The target is a luciferase domain-containing protein.

Target sequence: MPDTLSPSQQITQAVTSWPGVEAGPGRRGEFAFTVSGREIGHLHGDHAAHFAFPKDVAASLKDEGRVVDHPVFPGKVGPAARRIADEQDIRAVIELMRLNYERVVARHGVPEAA

Starting binder sequence: SDEVMERFYRNLLRYLNGEMSAEELYDRVAALRSKDEVVRGLMKGAKAIAKDPSLTEEHKASPIMEAAGYLRDHMEEVRRRRRQ

Predicted structure:
């Protein structure tokens, strides 16, 4: 067994275990997770995760300190980011991906499982 | 208008290619003016990233690459609209 998974490997292992999730490189240097053709979040290496949330959800998460502004869109409410420095951040990123996963699944259903 | 978008894009790519520092990128982008709302937003983001004291030079590159991608997509859309 490998001794230690990197932050991105840990997040990928957890998130791709959810029914219908696909993962792969995007067009802008990111590694993205999707379900039903909709992105639930993406990673930049081992150091950052980025998300788009509905504005009310994003505002609450930012007020709670769980995410900050997306660096490309300072001042925009919906785009959000979390830096990854430790295990707490890894767990937080997985939870944030789960929020979007559940929202997409609630609206569009779960794709037929393999 | 297209000229400003192309200058902005060229500066982002030069930064990513190691041809200028983050400080030079900030200065170059800060000198540009655009009436295009998308371009202005991306300029704001690029300037904020370039000056962010919490980002290492390595960690600035990924969001600048992302910004360049959004700008490229926008330039393609603007060109498409003008051919109609």
């Amino acid at each position: 067994m490998p001794d230690t998974l990197s932050p991105s490997q840990q997040i990928t292992q957890a998130v791709t275990s959810w029914p219908g999730v696909e993962a792969g490189p995007g067009r802008r240097g990111e590694f993205a997770f999707t379900v039903s053709g909709r992105e639930i979040g993406h990673l930049h290496g081992d150091h950052a995760a980025h998300f788009a949330f509905p504005k009310d959800v994003a505002a609450s998460l930012k007020d709670e300190g769980r995410v900050v502004d997306h660096p490309v869109f300072p001042g925009k409410v919906g785009p959000a980011a979390r830096r990854i420095a430790d295990e707490q951040d890894i767990r937080a990123v997985i939870e944030l991906m789960r929020l979007n996963y559940e929202r997409v699944v609630a609206r569009h259903g779960v794709p037929e499982a393999a | 208008s297209d000229e400003v978008m192309e200058r902005f894009y060229r500066n982002l790519l030069r930064y990513l290619n190691g041809e200028m520092s983050a400080e030079e990128l900030y200065d170059r982008v800060a000198a540009l003016r655009s009436k295009d709302e998308v371009v202005r937003g991306l300029m704001k983001g690029a300037k904020a990233i370039a000056k962010d004291p919490s980002l290492t030079e390595e960690h600035k590159a990924s969001p600048i690459m992302e910004a360049a991608g959004y700008l490229r997509d926008h330039m393609e859309e603007v060109r498409r609209r003008r051919r109609q």

All structures and binding outcomes described here come from computation, not from experiment.

## Design 1

With H59Q and S62D, the binder ranks far lower than the starting design, which remains the current lead. Binder H59 and S62, in helix 4, originally rest against target H47 and H44, respectively. The variant cannot be placed reliably, and either change could be responsible.

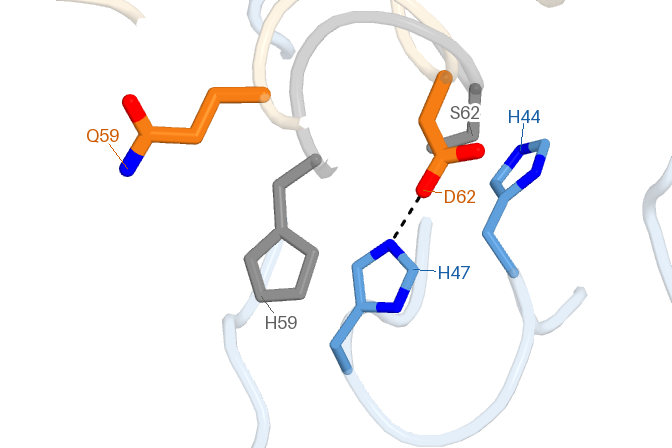
S62D and H59Q near target H44 and H47, with old side chains gray, new ones orange and target residues blue. Each close-up shows one of several predicted models, with close polar atoms joined by dashes; only those that persist from model to model count as bonds in the text.

## Design 2

Combining H59E, D73E and H74Y ranks far lower. Binder E59 keeps its contact with target H47 and adds a salt bridge to target R83. Binder D73 pairs with target R27 and R28, whereas E73 pairs only with R28. Binder position 74 makes no steady contact in either form.

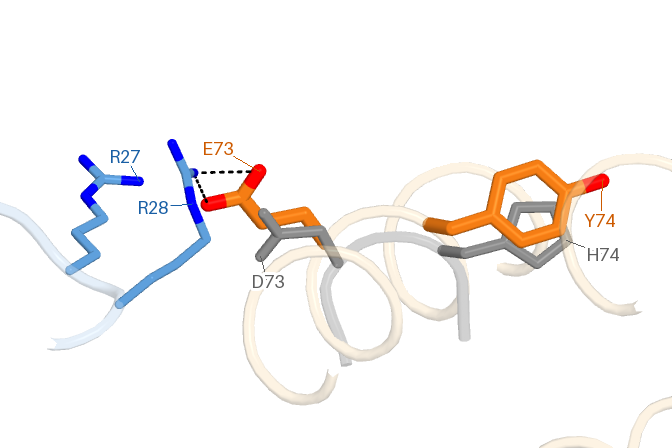
D73E and H74Y with target R27 and R28.

## Design 3

D52P and E66I send the design far down the ranking. Binder loop residue D52 has no steady contact, but E66 in helix 4 hydrogen-bonds to target H42, H44, H50 and H70 and lies against R28, H44 and V72. An isoleucine side chain cannot form those bonds, which may explain why no reliable binding mode is predicted.

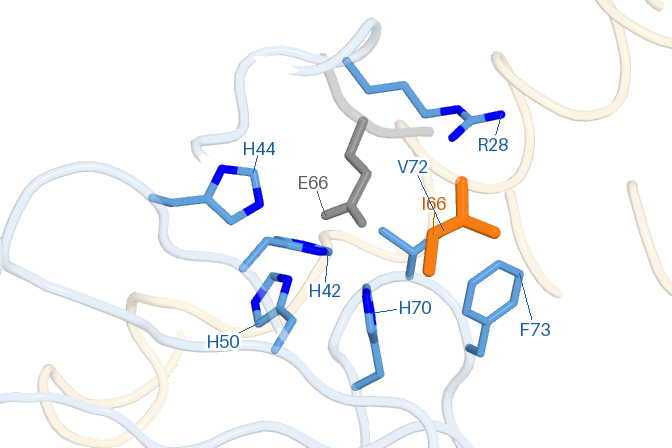
E66I overlaid on the earlier pose, with target R28, H42, H44, H50, H70, V72 and F73.

## Design 4

A design carrying S54D, A67G and Y70N ranks far lower. In the lead, binder S54 hydrogen-bonds to target R83, A67 meets target V72, and Y70 lies against target R28 and F73. The variant's placement is uncertain, plausibly because glycine and asparagine offer less nonpolar surface.

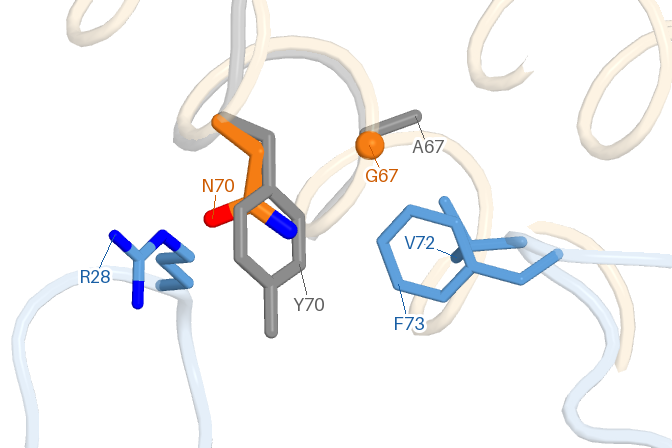
Y70N and A67G overlaid on the earlier pose, with target R28, V72 and F73.

## Design 5

With M65Q and D73E, the design ranks higher and becomes the current lead. Binder Q65 contacts target R28 and G29 as methionine did, while E73 keeps the salt bridge to target R28 and loses that to R27. A polar amide may suit the arginine's surroundings, but the gain cannot be assigned to either change.

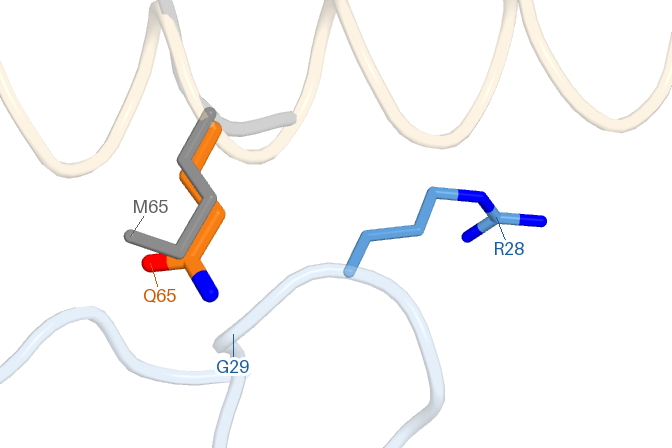
M65Q beside target R28 and G29.

## Design 6

Adding H59E and R83A to the binder ranks it lower than the new lead. Binder E59 gives up target H47 and only grazes target R83. The binder's own residue 83 has no steady contact before or after, so the lost histidine contact is the likelier cause.

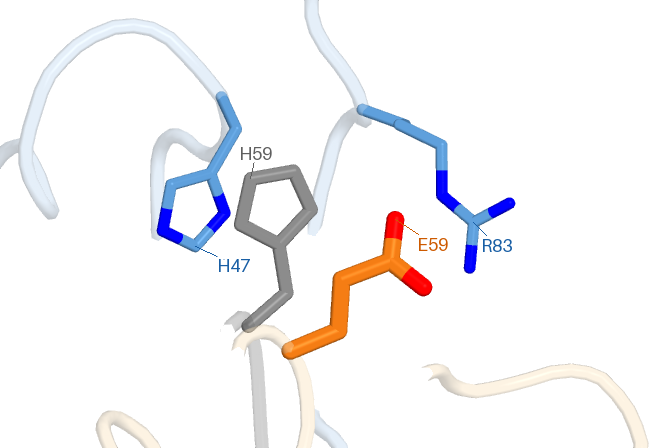
H59E with target H47 and R83.

## Design 7

The K44L and E66Q design ranks far lower. It has no dependable placement, whereas the lead sets binder K44, in helix 3, against target P74. Glutamine keeps the size of binder E66 but loses its charge, which the target histidines may prefer, although K44L could also contribute.

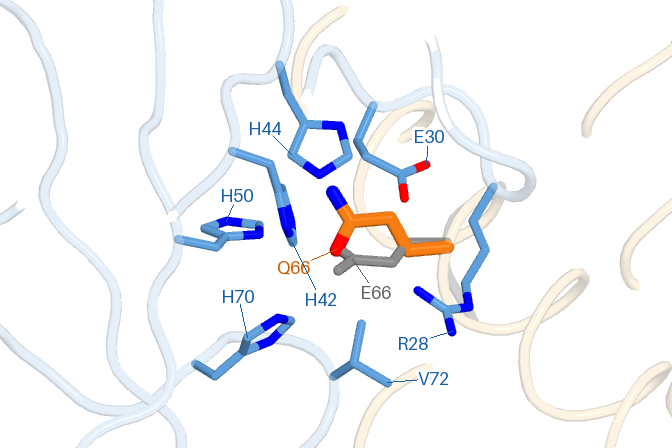
E66Q overlaid on the earlier pose, with target R28, E30, H42, H44, H50, H70 and V72.

## Design 8

Together, H59M and Q65R rank far lower. Binder M59 still meets target H47, R65 still meets target R28 and G29, and S62 gains a hydrogen bond to target H44. These contacts do not explain the drop, though an arginine beside target R28 may be repelled.

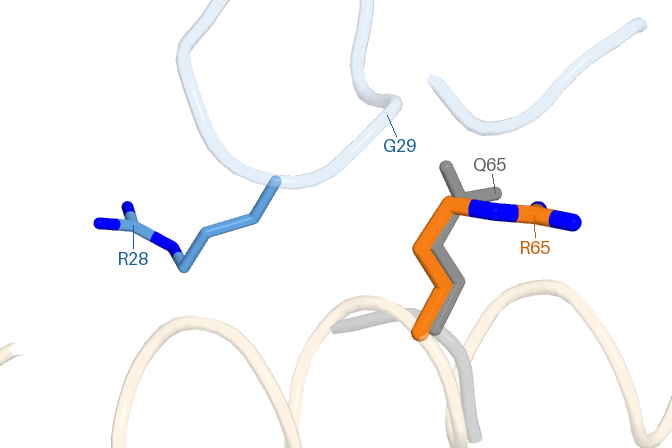
Q65R beside target R28 and G29.

## Design 9

K44Q, I49F and E73D yield a far lower rank. In the lead, binder K44 and I49 cover target P71, V72 and P74; the variant has no trustworthy pose. E73D merely restores the starting aspartate, which allowed a defined interface, so suspicion falls more on the helix 3 changes.

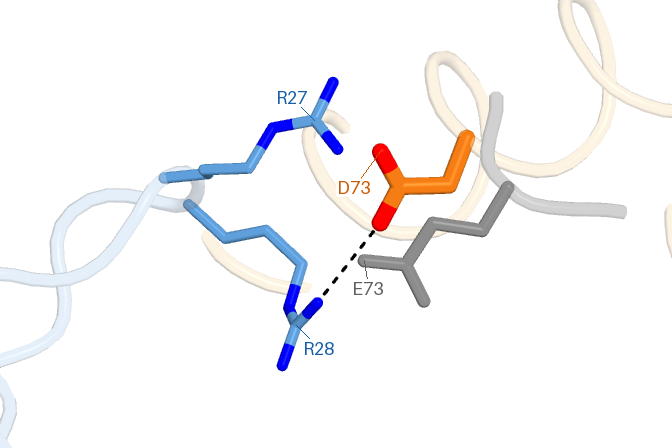
E73D with target R27 and R28.

## Design 10

With L42Y, E66R and R72V, the design ranks far lower. In the lead, binder L42 contacts target F73, and R72 hydrogen-bonds to the backbone of target R27. No convincing complex emerges, perhaps because a long, positive arginine fits poorly among the target histidines that bond to binder E66.

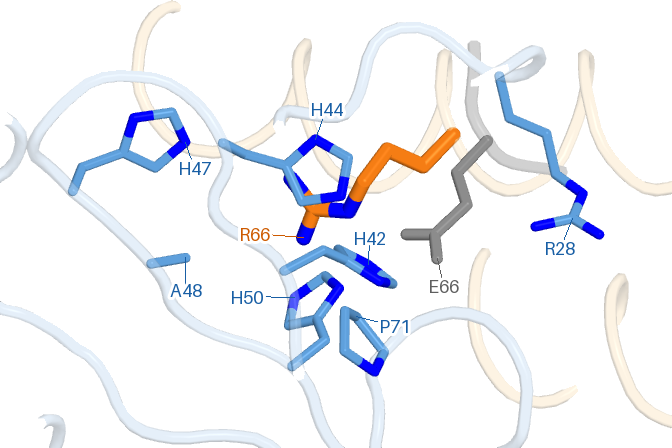
E66R overlaid on the earlier pose, with target R28, H42, H44, H47, A48, H50 and P71.

## Design 11

Pairing H59E with Q65R ranks far lower. Binder E59 trades contact with target H47 for a salt bridge to target R83, and R65 stays against target R28 and G29. As in design 8, repulsion between neighbouring arginines is a possible cost.

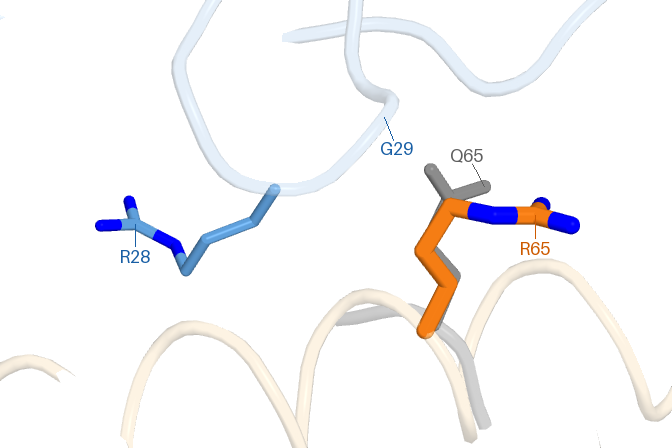
Q65R with target R28 and G29.

## Design 12

G45H and Y70E place the design far lower. Its position on the target is unresolved. Binder G45 in the lead just brushes target P71, V72 and P74, so histidine may crowd that loop, while Y70E removes the ring that meets target R28 and F73.

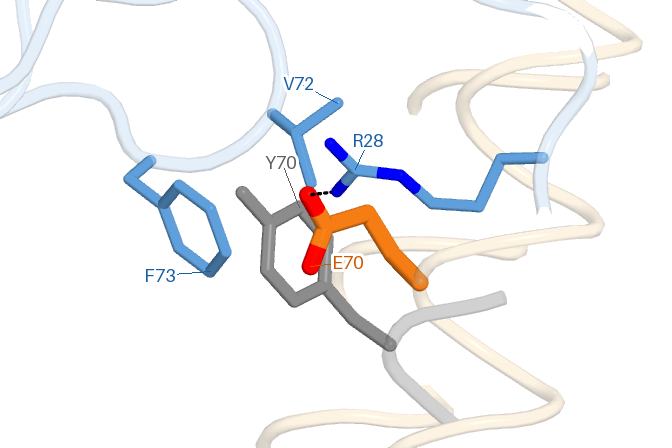
Y70E with target R28, V72 and F73.

## Design 13

With E23A, K47R and P63N, the design ranks far higher and becomes the current lead. Binder positions 23 and 47 make no steady contact before or after. Binder N63 keeps proline's contact with target P71, and S62 shifts from resting against target H44 to hydrogen-bonding with it. Replacing proline may let helix 4 settle differently, but no change is isolated, and the same bond appears in the unsuccessful design 8.

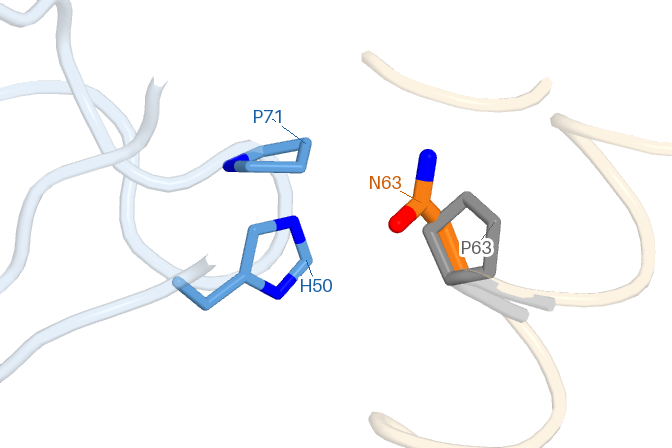
P63N near target H50 and P71.

## Design 14

N63F with G69E ranks lower than the new lead. Binder F63 extends its contacts from target P71 to H44, H47, A48 and H50. Binder E69 meets target R27 and R28, where glycine only skimmed R28. Binder R72, however, loses its bond to the target R27 backbone, suggesting that added bulk disturbs the existing fit.

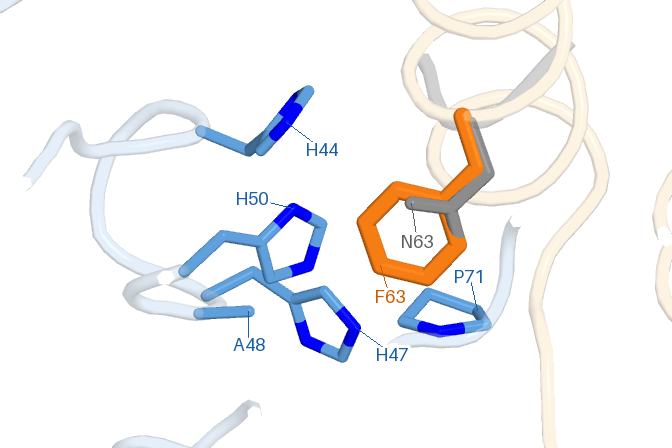
N63F among target H44, H47, A48, H50 and P71.

## Design 15

A far lower rank follows G45P, S62T and R72Y. Binder P45 now presses against target V72 and P74, T62 moves its hydrogen bond from target H44 to H47, and Y72 hardly reaches target R27. Binder E58 gains target H47, but K44 loses target P74, and I49 and E66 lose target V72. Proline may distort helix 3 and shift the interface.

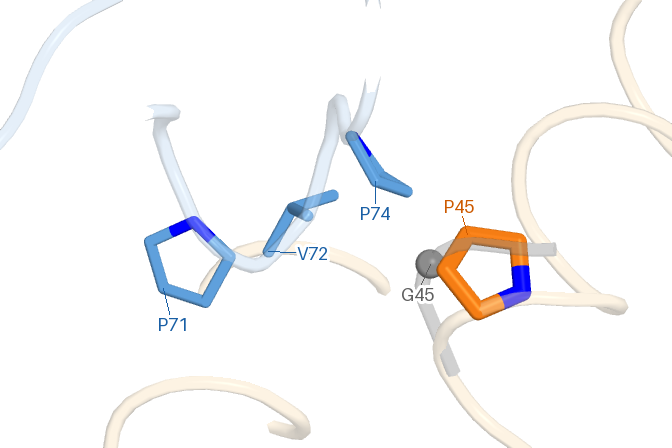
G45P beside target P71, V72 and P74.

## Design 16

The N63T and E73R design ranks far lower. Binder T63 retains target P71, but R73 loses the salt bridge to target R28, consistent with charge repulsion. Although binder S62 gains packing against target H44, binder I49, Q65 and E66 lose target V72, G29 and R28, respectively.

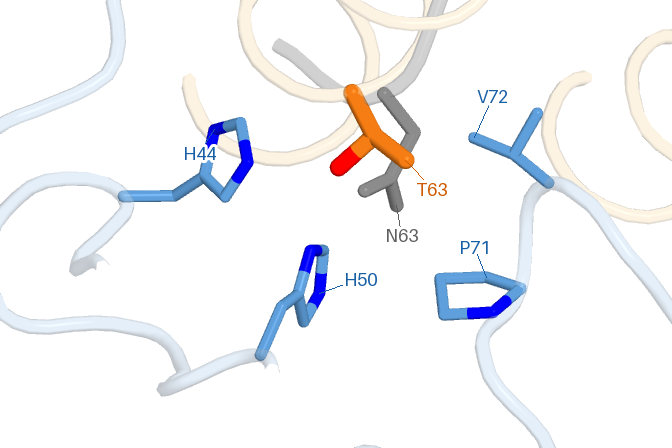
N63T near target H44, H50, P71 and V72.

## Design 17

Introducing I49F, Q65E and R72D ranks far lower. Binder F49 keeps target P71 and V72, and E65 keeps target R28 and G29. Binder D72 forms a salt bridge with target R27 in place of the backbone hydrogen bond. The contacts offer no clear explanation.

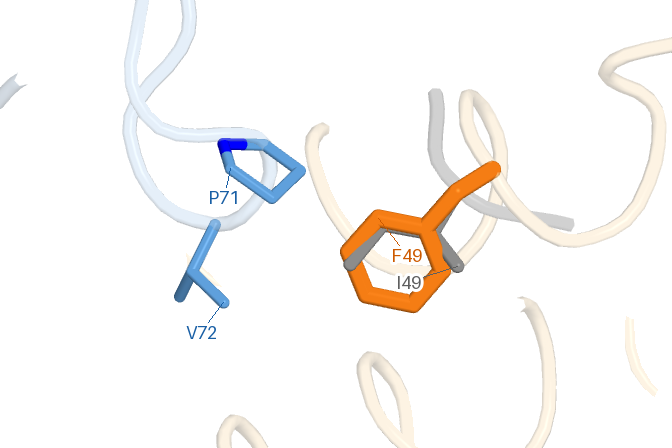
I49F beside target P71 and V72.

## Design 18

With G45W, G69W and Y70W, the design ranks far lower. No reliable pose is found. The lead's G45 lightly touches target P71, V72 and P74, and its G69 grazes target R28, so there may be no room for tryptophans. A larger ring at binder position 70 could also upset the fit against target R28 and F73.

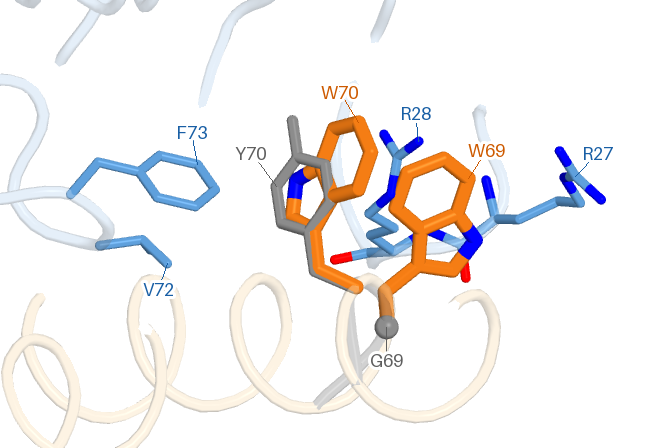
Y70W and G69W overlaid on the earlier pose, with target R27, R28, V72 and F73.

## Final design and target preferences

Design 13 is the best overall, ranking far higher than the start with a confidently predicted interface. It carries E23A, K47R, P63N, M65Q and D73E.

Final binder sequence: SDEVMERFYRNLLRYLNGEMSAAELYDRVAALRSKDEVVRGLMKGARAIAKDPSLTEEHKASNIQEAAGYLREHMEEVRRRRRQ

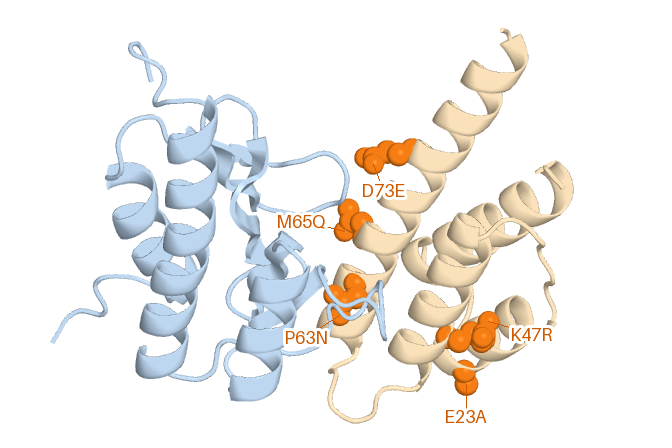
The final complex, with the target pale blue, the binder pale orange and side chains that differ from the start as orange spheres.

The predictions favor an interface centred on binder helix 4, with glutamate at 66 bonding to target H42, H44, H50 and H70. Every design replacing it loses a reliable pose, though each also carries other changes. Around target R27 and R28, they favor an acidic binder residue at 73, neutral glutamine at 65, and arginine at 72 reaching the target backbone.

The target loop from P71 to P74 is best matched by mostly nonpolar contacts from binder L42, K44, I49, A67 and aromatic Y70, with N63 alongside. Binder H59 and S62 are favored against target H47 and H44, while binder S54 adds a backbone hydrogen bond with target R83.

The predictions disfavor designs with arginine at binder 65 or 73, larger residues at G45 or G69, phenylalanine at 49 or 63, or replacements for H59 or Y70. Because changes always come in groups, these preferences are inferences. Extra contacts or salt bridges alone do not ensure stronger predicted binding.